Shaping a minibinder for a bacterial DUF5615 protein

How does a small protein settle against a surface where greasy side chains lie among charged ones? Covering hydrophobic groups is generally favorable, but taking water away from a charge is costly unless a polar partner replaces it. That is the problem at this site on a bacterial DUF5615 domain-containing protein, approached here with a helical minibinder of 71 residues. All structures and binding outcomes below are computed, not measured.

Target sequence: MNLVADESLLGAIIDRLRADGHTVRAIRDTNGGAPDTDVLTIAVNEHAVLLTQDKDFGELVFRNRLTHTGIVLIRLTGMSADDRAQLVSEVIRDHANELPTAFTVVSNNGVRIRPVTPP

Starting binder sequence: SEEERILDEAWSGLFAAMHMRDDLGEVPSEKELKELLRRLKSIPFTKPKHRRAAGFLEWMISIVIEEVESQ

This is the structural model for those sequences.
């Protein structure tokens, strides 16, 4: 699966998803300092799902229509890096068909998926 | 416009509540979040853009309420 990790995303999650066989662009390595709008544009251009821990991407959806890429907002607390990586690995595996067309929140209480309505 | 101001204030309240959990080590008031949600649902937004924004905001607020309730 094509994935983009913004600068907020825990490195252990990136490592696990690459080990799972996903293609992961880490913004910190390739486009460091990029504004959130540029990161979203990169994900759209690569047909990639954006993985982030930064709630500011919710603002982009709030203010603009999100039309061409999925976003996964990770709000995990009180978990080890390995446990977070395992959980995110499972979410990507189990919801692969839904994620590209949705805004998804992964929290300690579960996975919430909101499909994005095209313009 | 008044609709945009209402949405901006609601977003700011949600964003602050999310930051309390992450940055300040505080648990946001469940009562305040539920009141924000009720108020937002009561507003008959007149533009499709504003209704979509309100819908997303209501959904996000509900997730944060659930997080607080599980604390």

The binder meets the target with its first and third helices. They cover the target's Phe62, Phe103 and Val105 and reach its basic residues Lys55, Arg63, Arg65, Arg75, Arg112 and Arg114. Every edit is in the binder, and each variant is made from, and compared with, the best design so far.

Q: Is this binder improved by p.Arg21Leu?

A: It appears so: predicted binding improves. In the first helix, Arg21 only grazes the target's Thr77, and leucine comes just within reach of the target's Arg75. Such faint contacts do not explain the gain, although removing a positive charge near a basic surface may help. Leu21 is carried forward.

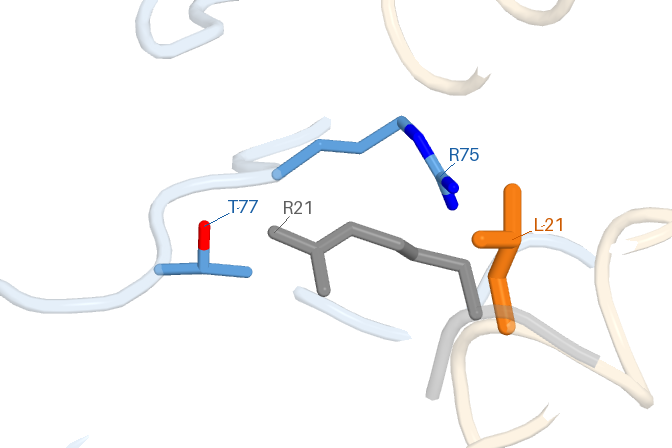
The p.Arg21Leu edit, with the old side chain in gray, the new one in orange, and target residues Arg75 and Thr77 in blue. Dashes in these pictures mark polar contacts in a single prediction; the text follows the consensus of the predictions, so the two can differ.

Q: How does p.Gly55Glu look for binding?

A: Unremarkable, with predicted binding about the same. Gly55, in the third helix, has a backbone hydrogen bond with the target's Arg114, and glutamate forms a salt bridge to that residue instead. One polar link may simply be worth about as much as the other. Glycine stays.

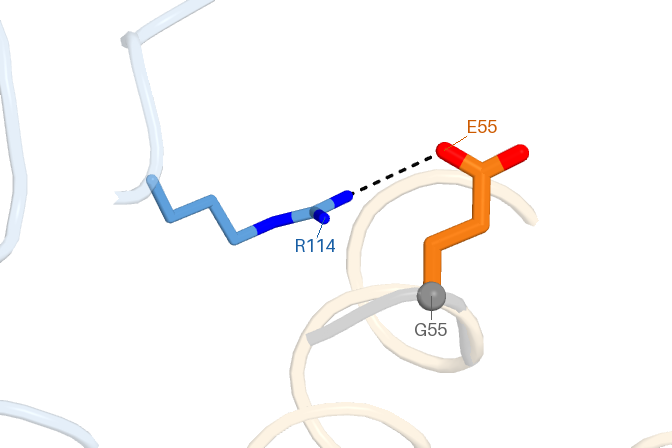
The p.Gly55Glu edit beside target Arg114.

Q: What happens to binding in the variant with p.Met18Tyr and p.Glu67Asp?

A: It likely goes down. In the first helix, Tyr18 rests against the target's Lys55 and Arg75, as methionine does. In the third, the shorter Asp67 gives up the salt bridge to target Arg75 for one to Arg112, plus hydrogen bonds to Ser107 and Asn109. The binder's Asp23 also loses its bridge to target Lys55. Either edit could be responsible, and neither is kept.

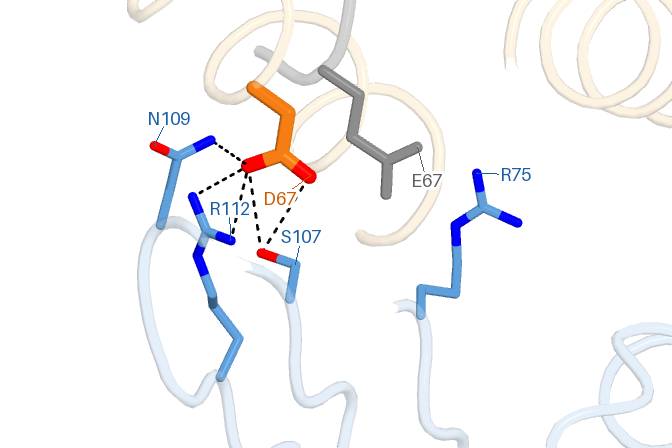
The p.Glu67Asp edit with target Arg75, Ser107, Asn109 and Arg112.

Q: Is this binder improved by p.Trp59Phe?

A: Yes, according to the prediction. Trp59, in the third helix, lies across the target's strands at Phe103, Val105, Arg112, Ile113 and Arg114. Phenylalanine keeps all of these but Phe103, while the binder's Asp23 loses its bridge to target Lys55. Lost contacts hardly explain a gain, but the smaller ring may sit more comfortably here. Phe59 is carried forward.

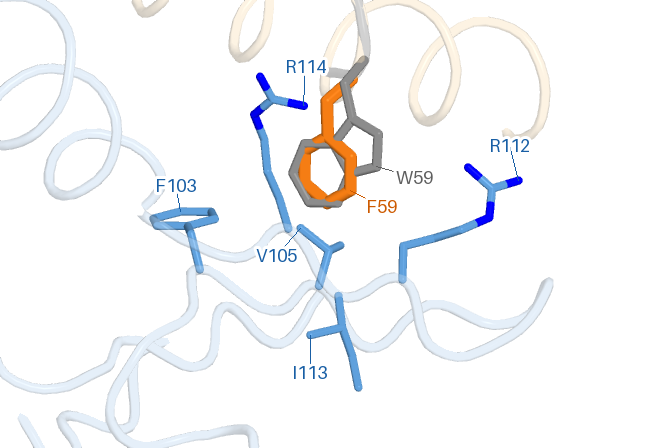
The p.Trp59Phe edit with target Phe103, Val105, Arg112, Ile113 and Arg114.

Q: How does p.Met18Tyr look for binding on its own?

A: Poor; modelled binding deteriorates. Both side chains lean on the target's Lys55 and Arg75. Elsewhere, binder Met60 gains contact with target Phe103, and binder Ser70 loses its hydrogen bond to target Asn109. The cause is unclear, though flexible methionine may follow those long basic side chains better than a rigid ring can. Met18 stays.

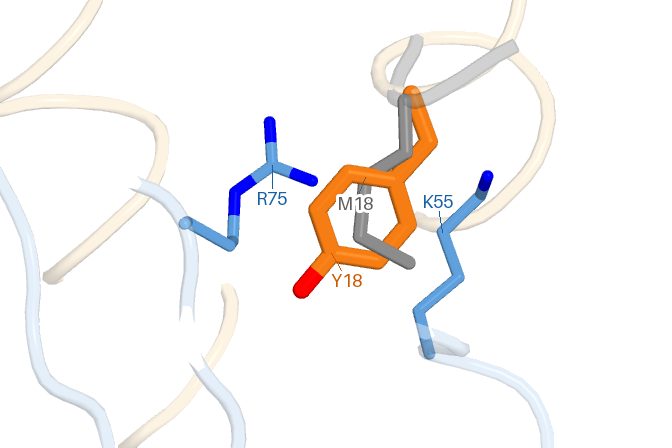
The p.Met18Tyr edit beside target Lys55 and Arg75.

Q: What happens to binding when p.Phe56Met is combined with p.Phe59Asp?

A: It likely falls sharply. In the third helix, Met56 keeps the ring's contacts with target Phe62 and Phe103 but trades Gly58 for Val61. Asp59 forms a salt bridge with target Arg114 and lets go of Val105 and Ile113. The new charge pair probably cannot repay the loss of two aromatic rings, though this variant does not separate the edits. Both are dropped.

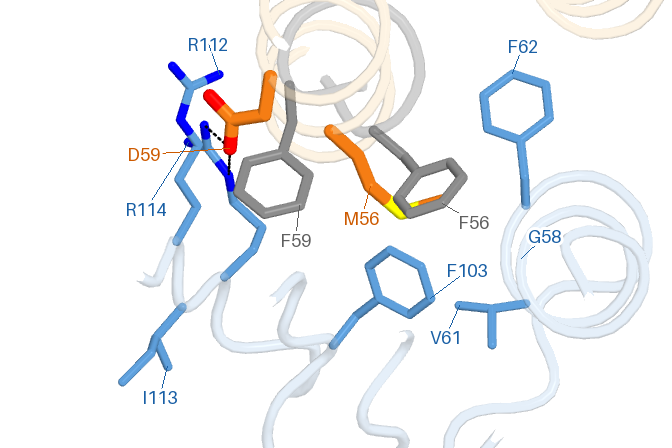
The p.Phe56Met and p.Phe59Asp edits with target Gly58, Val61, Phe62, Phe103, Arg112, Ile113 and Arg114.

Q: Is this binder improved by p.Phe59Val?

A: It appears not; predicted binding worsens greatly. Valine still touches the target's Val105 and Arg112 but no longer reaches Ile113 or Arg114. Hydrophobicity alone seems insufficient here: a phenyl ring offers a broad face to the strands and their arginines, which a short, branched side chain lacks. Phe59 stays.

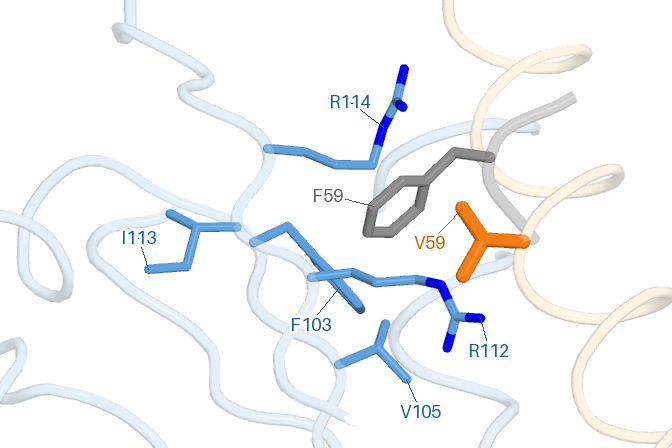
The p.Phe59Val edit with target Phe103, Val105, Arg112, Ile113 and Arg114.

Q: How do p.Lys49Tyr and p.Arg52Glu together look for binding?

A: Promising: computed binding improves. Both sit in the third helix. Tyr49 lies against the target's Arg65, as lysine does. Glu52 keeps arginine's contact with target Phe62, loses that with Pro119, and ends a close approach of like charges with Arg65. Less repulsion around target Arg65 is a plausible reason, but neither edit can be credited alone. Both are carried forward.

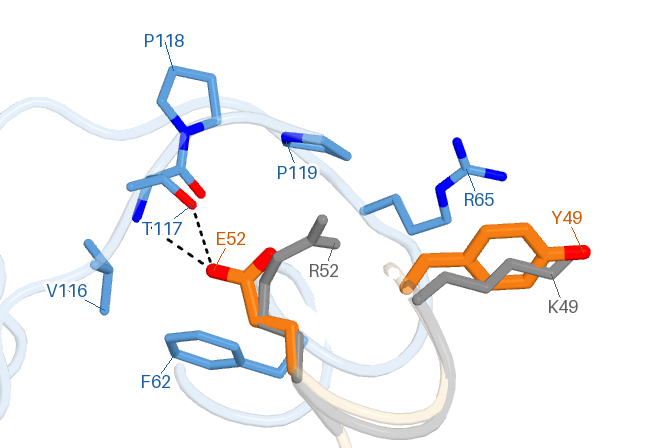
The p.Arg52Glu and p.Lys49Tyr edits with target Phe62, Arg65 and Val116 through Pro119.

Q: What happens to binding in the p.Phe15Asn variant?

A: It likely stays put. Phe15, in the first helix, covers the target's Lys55, Asp56 and Glu59, whereas asparagine makes a hydrogen bond to Glu59. The binder's Asp22 loses its salt bridge to target Lys55. On so charged a patch, a small polar group may serve about as well as a ring. Phe15 stays.

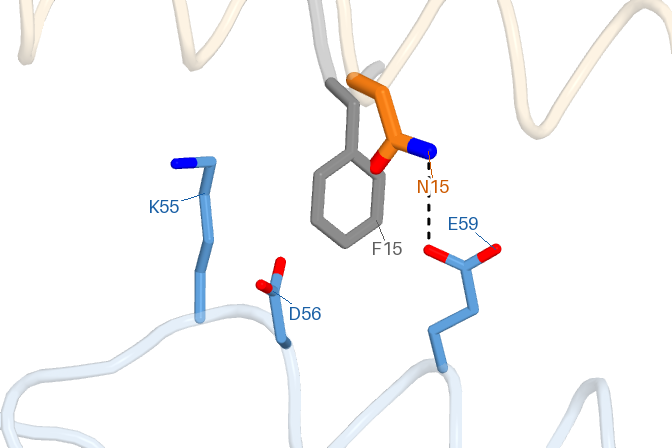
The p.Phe15Asn edit with target Lys55, Asp56 and Glu59.

Q: Is this binder improved by p.Met18Glu with p.Phe56Ala?

A: It appears not; binding is predicted to be far worse. Glu18 touches the target's Lys55 but loses Arg75, forming a salt bridge with neither. Ala56 retains only target Phe62, giving up Gly58, Phe103 and Arg114. The binder's Trp11 and Phe15 also lose contacts. Alanine may leave a hollow in the interface, though the glutamate could share the blame. Neither edit is kept.

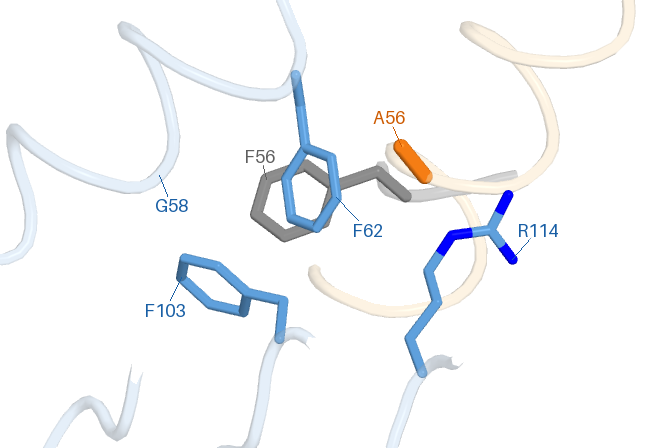
The p.Phe56Ala edit with target Gly58, Phe62, Phe103 and Arg114.

Q: How does p.Asp23Glu look for binding?

A: Unremarkable, with little change expected. In the best design so far, Asp23 in the first helix only brushes the target's Lys55, and glutamate finds no lasting partner. The neighboring Asp22 loses its bridge to target Lys55, again at no evident cost. Asp23 stays.

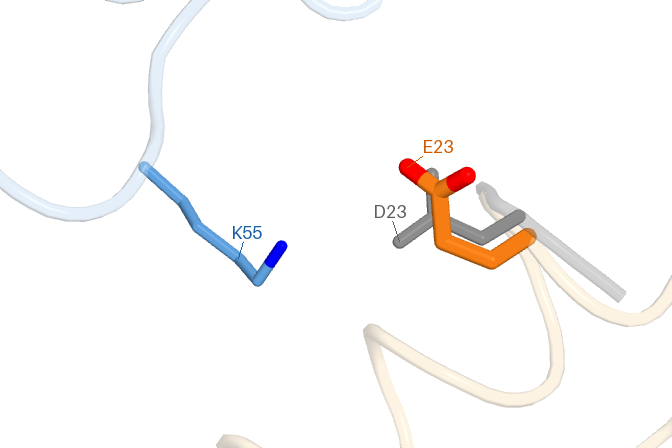
The p.Asp23Glu edit near target Lys55.

Q: What happens to binding in the p.Phe56Tyr variant?

A: It likely holds steady. Tyrosine keeps the contacts with target Gly58, Phe62 and Phe103 while losing Arg114, and binder Phe15 slips away from target Asp56. The shared aromatic ring seems to do the work, with no net benefit from the hydroxyl. Phe56 stays.

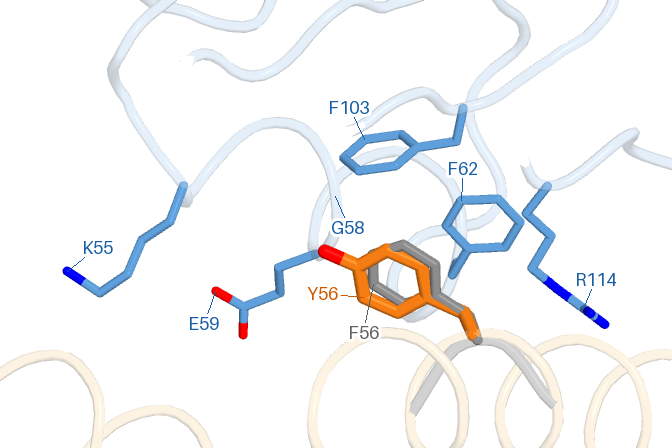
The p.Phe56Tyr edit with target Gly58, Phe62, Phe103 and Arg114.

Q: Is this binder improved by p.Met18Gln with p.Phe59Gln?

A: It appears not; modelled binding worsens. Gln18 keeps target Lys55 but loses Arg75, and Gln59 keeps target Arg112 and Arg114 but loses Val105 and Ile113. The binder's Phe15 also sheds contacts, and those around target Asn109 rearrange. Polar amides probably replace hydrophobic surface poorly at one or both positions. Both edits are dropped.

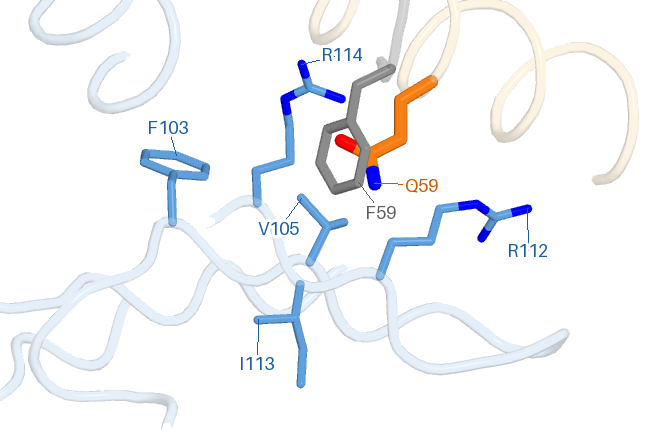
The p.Phe59Gln edit with target Phe103, Val105, Arg112, Ile113 and Arg114.

Q: How does p.Lys34Glu look for binding?

A: Neutral, with computed binding essentially unchanged. This position is in the second helix, and neither side chain makes a persistent contact with the target. Reversing a charge away from the interface seems to offer little, even against a basic site. Lys34 stays.

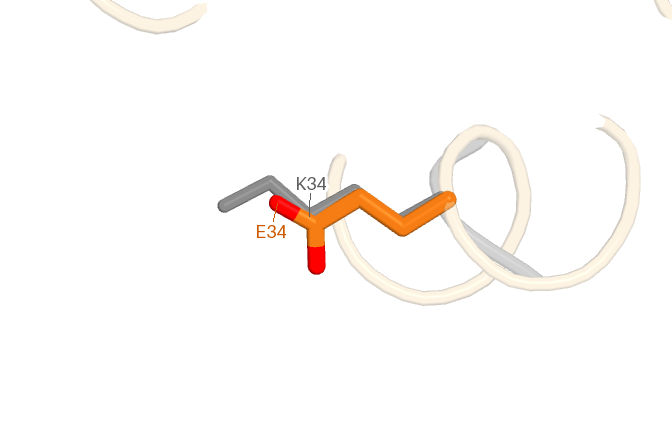
The p.Lys34Glu edit, with no target residue close enough to be drawn.

Q: What happens to binding in the variant with p.Asp22Tyr and p.Glu67Asp?

A: It likely drops a long way. Asp22, in the first helix, forms salt bridges with the target's Lys55 and Arg75, whereas tyrosine merely rests on Arg75. Asp67 again leaves target Arg75 for Ser107, Asn109 and Arg112, and binder Met18 loses touch with Arg75 too. The binder's Asp23 picks up bridges to target Lys55 and Arg75, apparently without making up the loss. Depriving that arginine of both original acidic partners is a plausible cause, although neither edit is isolated. Neither is kept.

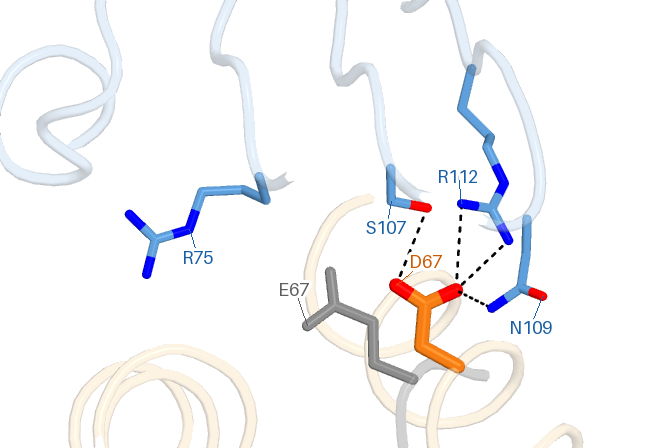
The p.Glu67Asp edit among target Arg75, Ser107, Asn109 and Arg112.

Q: Is this binder improved by p.Phe56Met alone?

A: It appears not; predicted binding is much weaker. Methionine touches the target's Phe62 and Phe103 but misses Gly58 and Arg114, and binder Glu52 loses contact with target Phe62. Since tyrosine is tolerated here, the position seems to need a flat aromatic ring, which a flexible hydrophobic chain cannot imitate. Phe56 stays.

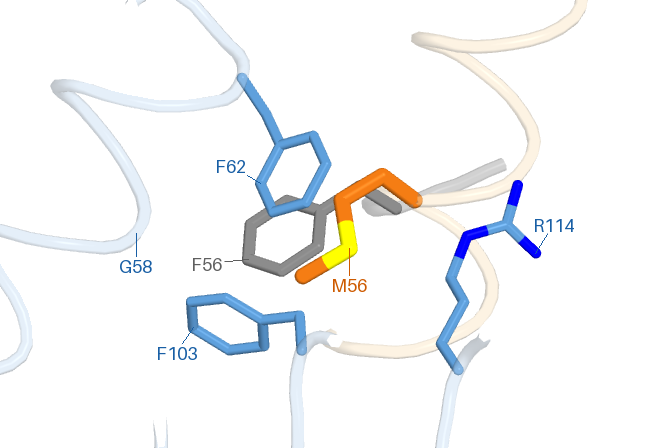
The p.Phe56Met edit with target Gly58, Phe62, Phe103 and Arg114.

Q: How do p.Phe15Asn and p.His50Asn together look for binding?

A: Unremarkable, with modelled binding about level. Asn15 again replaces the ring's contacts with a hydrogen bond to target Glu59, and binder Asp22 again loses its bridge to target Lys55. Position 50, in the third helix, has no regular target partner as either residue, which fits the resemblance to p.Phe15Asn alone. Neither edit is kept.

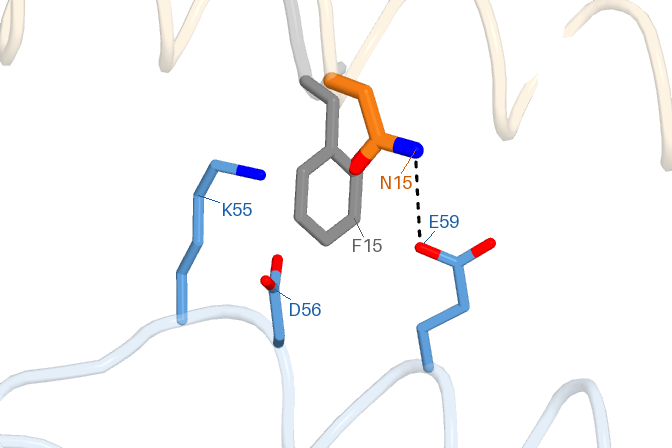
The p.Phe15Asn edit beside target Lys55, Asp56 and Glu59.

Q: What happens to binding in the p.Glu52Gln variant?

A: It likely stays put. Glu52 lies against the target's Phe62, while glutamine only skims Phe62, Arg114 and Thr117. A negative charge therefore seems unnecessary here. If this position contributes to the earlier gain, removing arginine probably matters more than adding an acid. Glu52 stays.

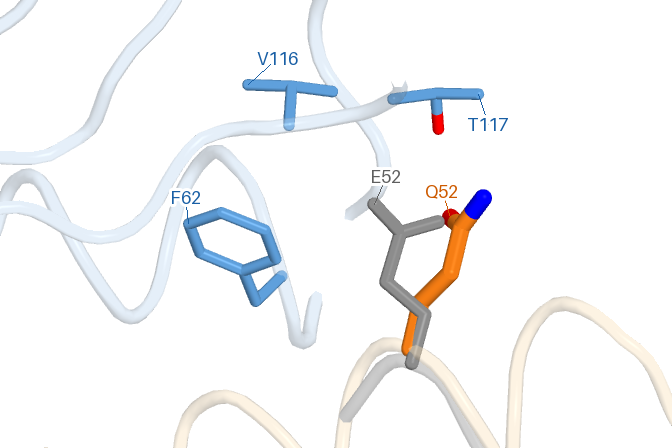
The p.Glu52Gln edit with target Phe62, Val116 and Thr117.

Q: Which design ranks best overall?

A: The one carrying p.Arg21Leu, p.Lys49Tyr, p.Arg52Glu and p.Trp59Phe. It is predicted to bind far better than the starting design, and its interface is modelled with confidence.

Final binder sequence: SEEERILDEAWSGLFAAMHMLDDLGEVPSEKELKELLRRLKSIPFTKPYHREAAGFLEFMISIVIEEVESQ

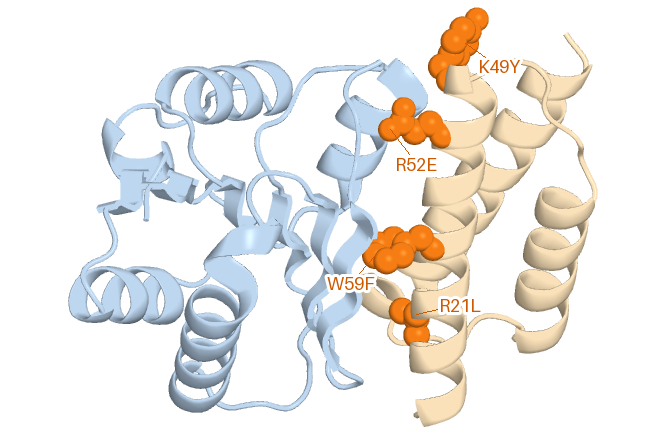
The whole final complex, with the target in pale blue, the binder in pale orange, and side chains that differ from the start as orange spheres.

Q: What does this target want from a binder?

A: The predictions favor two aromatic side chains on the binder's third helix. Position 56 takes phenylalanine or tyrosine against the target's Gly58, Phe62 and Phe103, and methionine there is very costly. Position 59 does best with phenylalanine across the target's strands; tryptophan is less good and valine far worse. Variants with alanine at 56, or aspartate or glutamine at 59, also lose ground, though each carries a second edit.

Around that core, the predictions favor methionine over tyrosine at binder position 18, and keeping the binder's Asp22 and Glu67 paired with target Arg75, although those acids are edited only in combinations. They also prefer leucine to arginine at 21, and tyrosine at 49 with glutamate or glutamine at 52. Position 15 accepts phenylalanine or asparagine, and the edits at 23, 34, 50 and 55 make little difference. The binder's Asp8, Trp11, Met60, Ile63, Glu66 and Ser70 also touch the target, but their importance is untested. Overall, the predictions favor a binder that keeps both central rings, preserves the partners of target Arg75, and avoids placing positive charge beside target Arg65.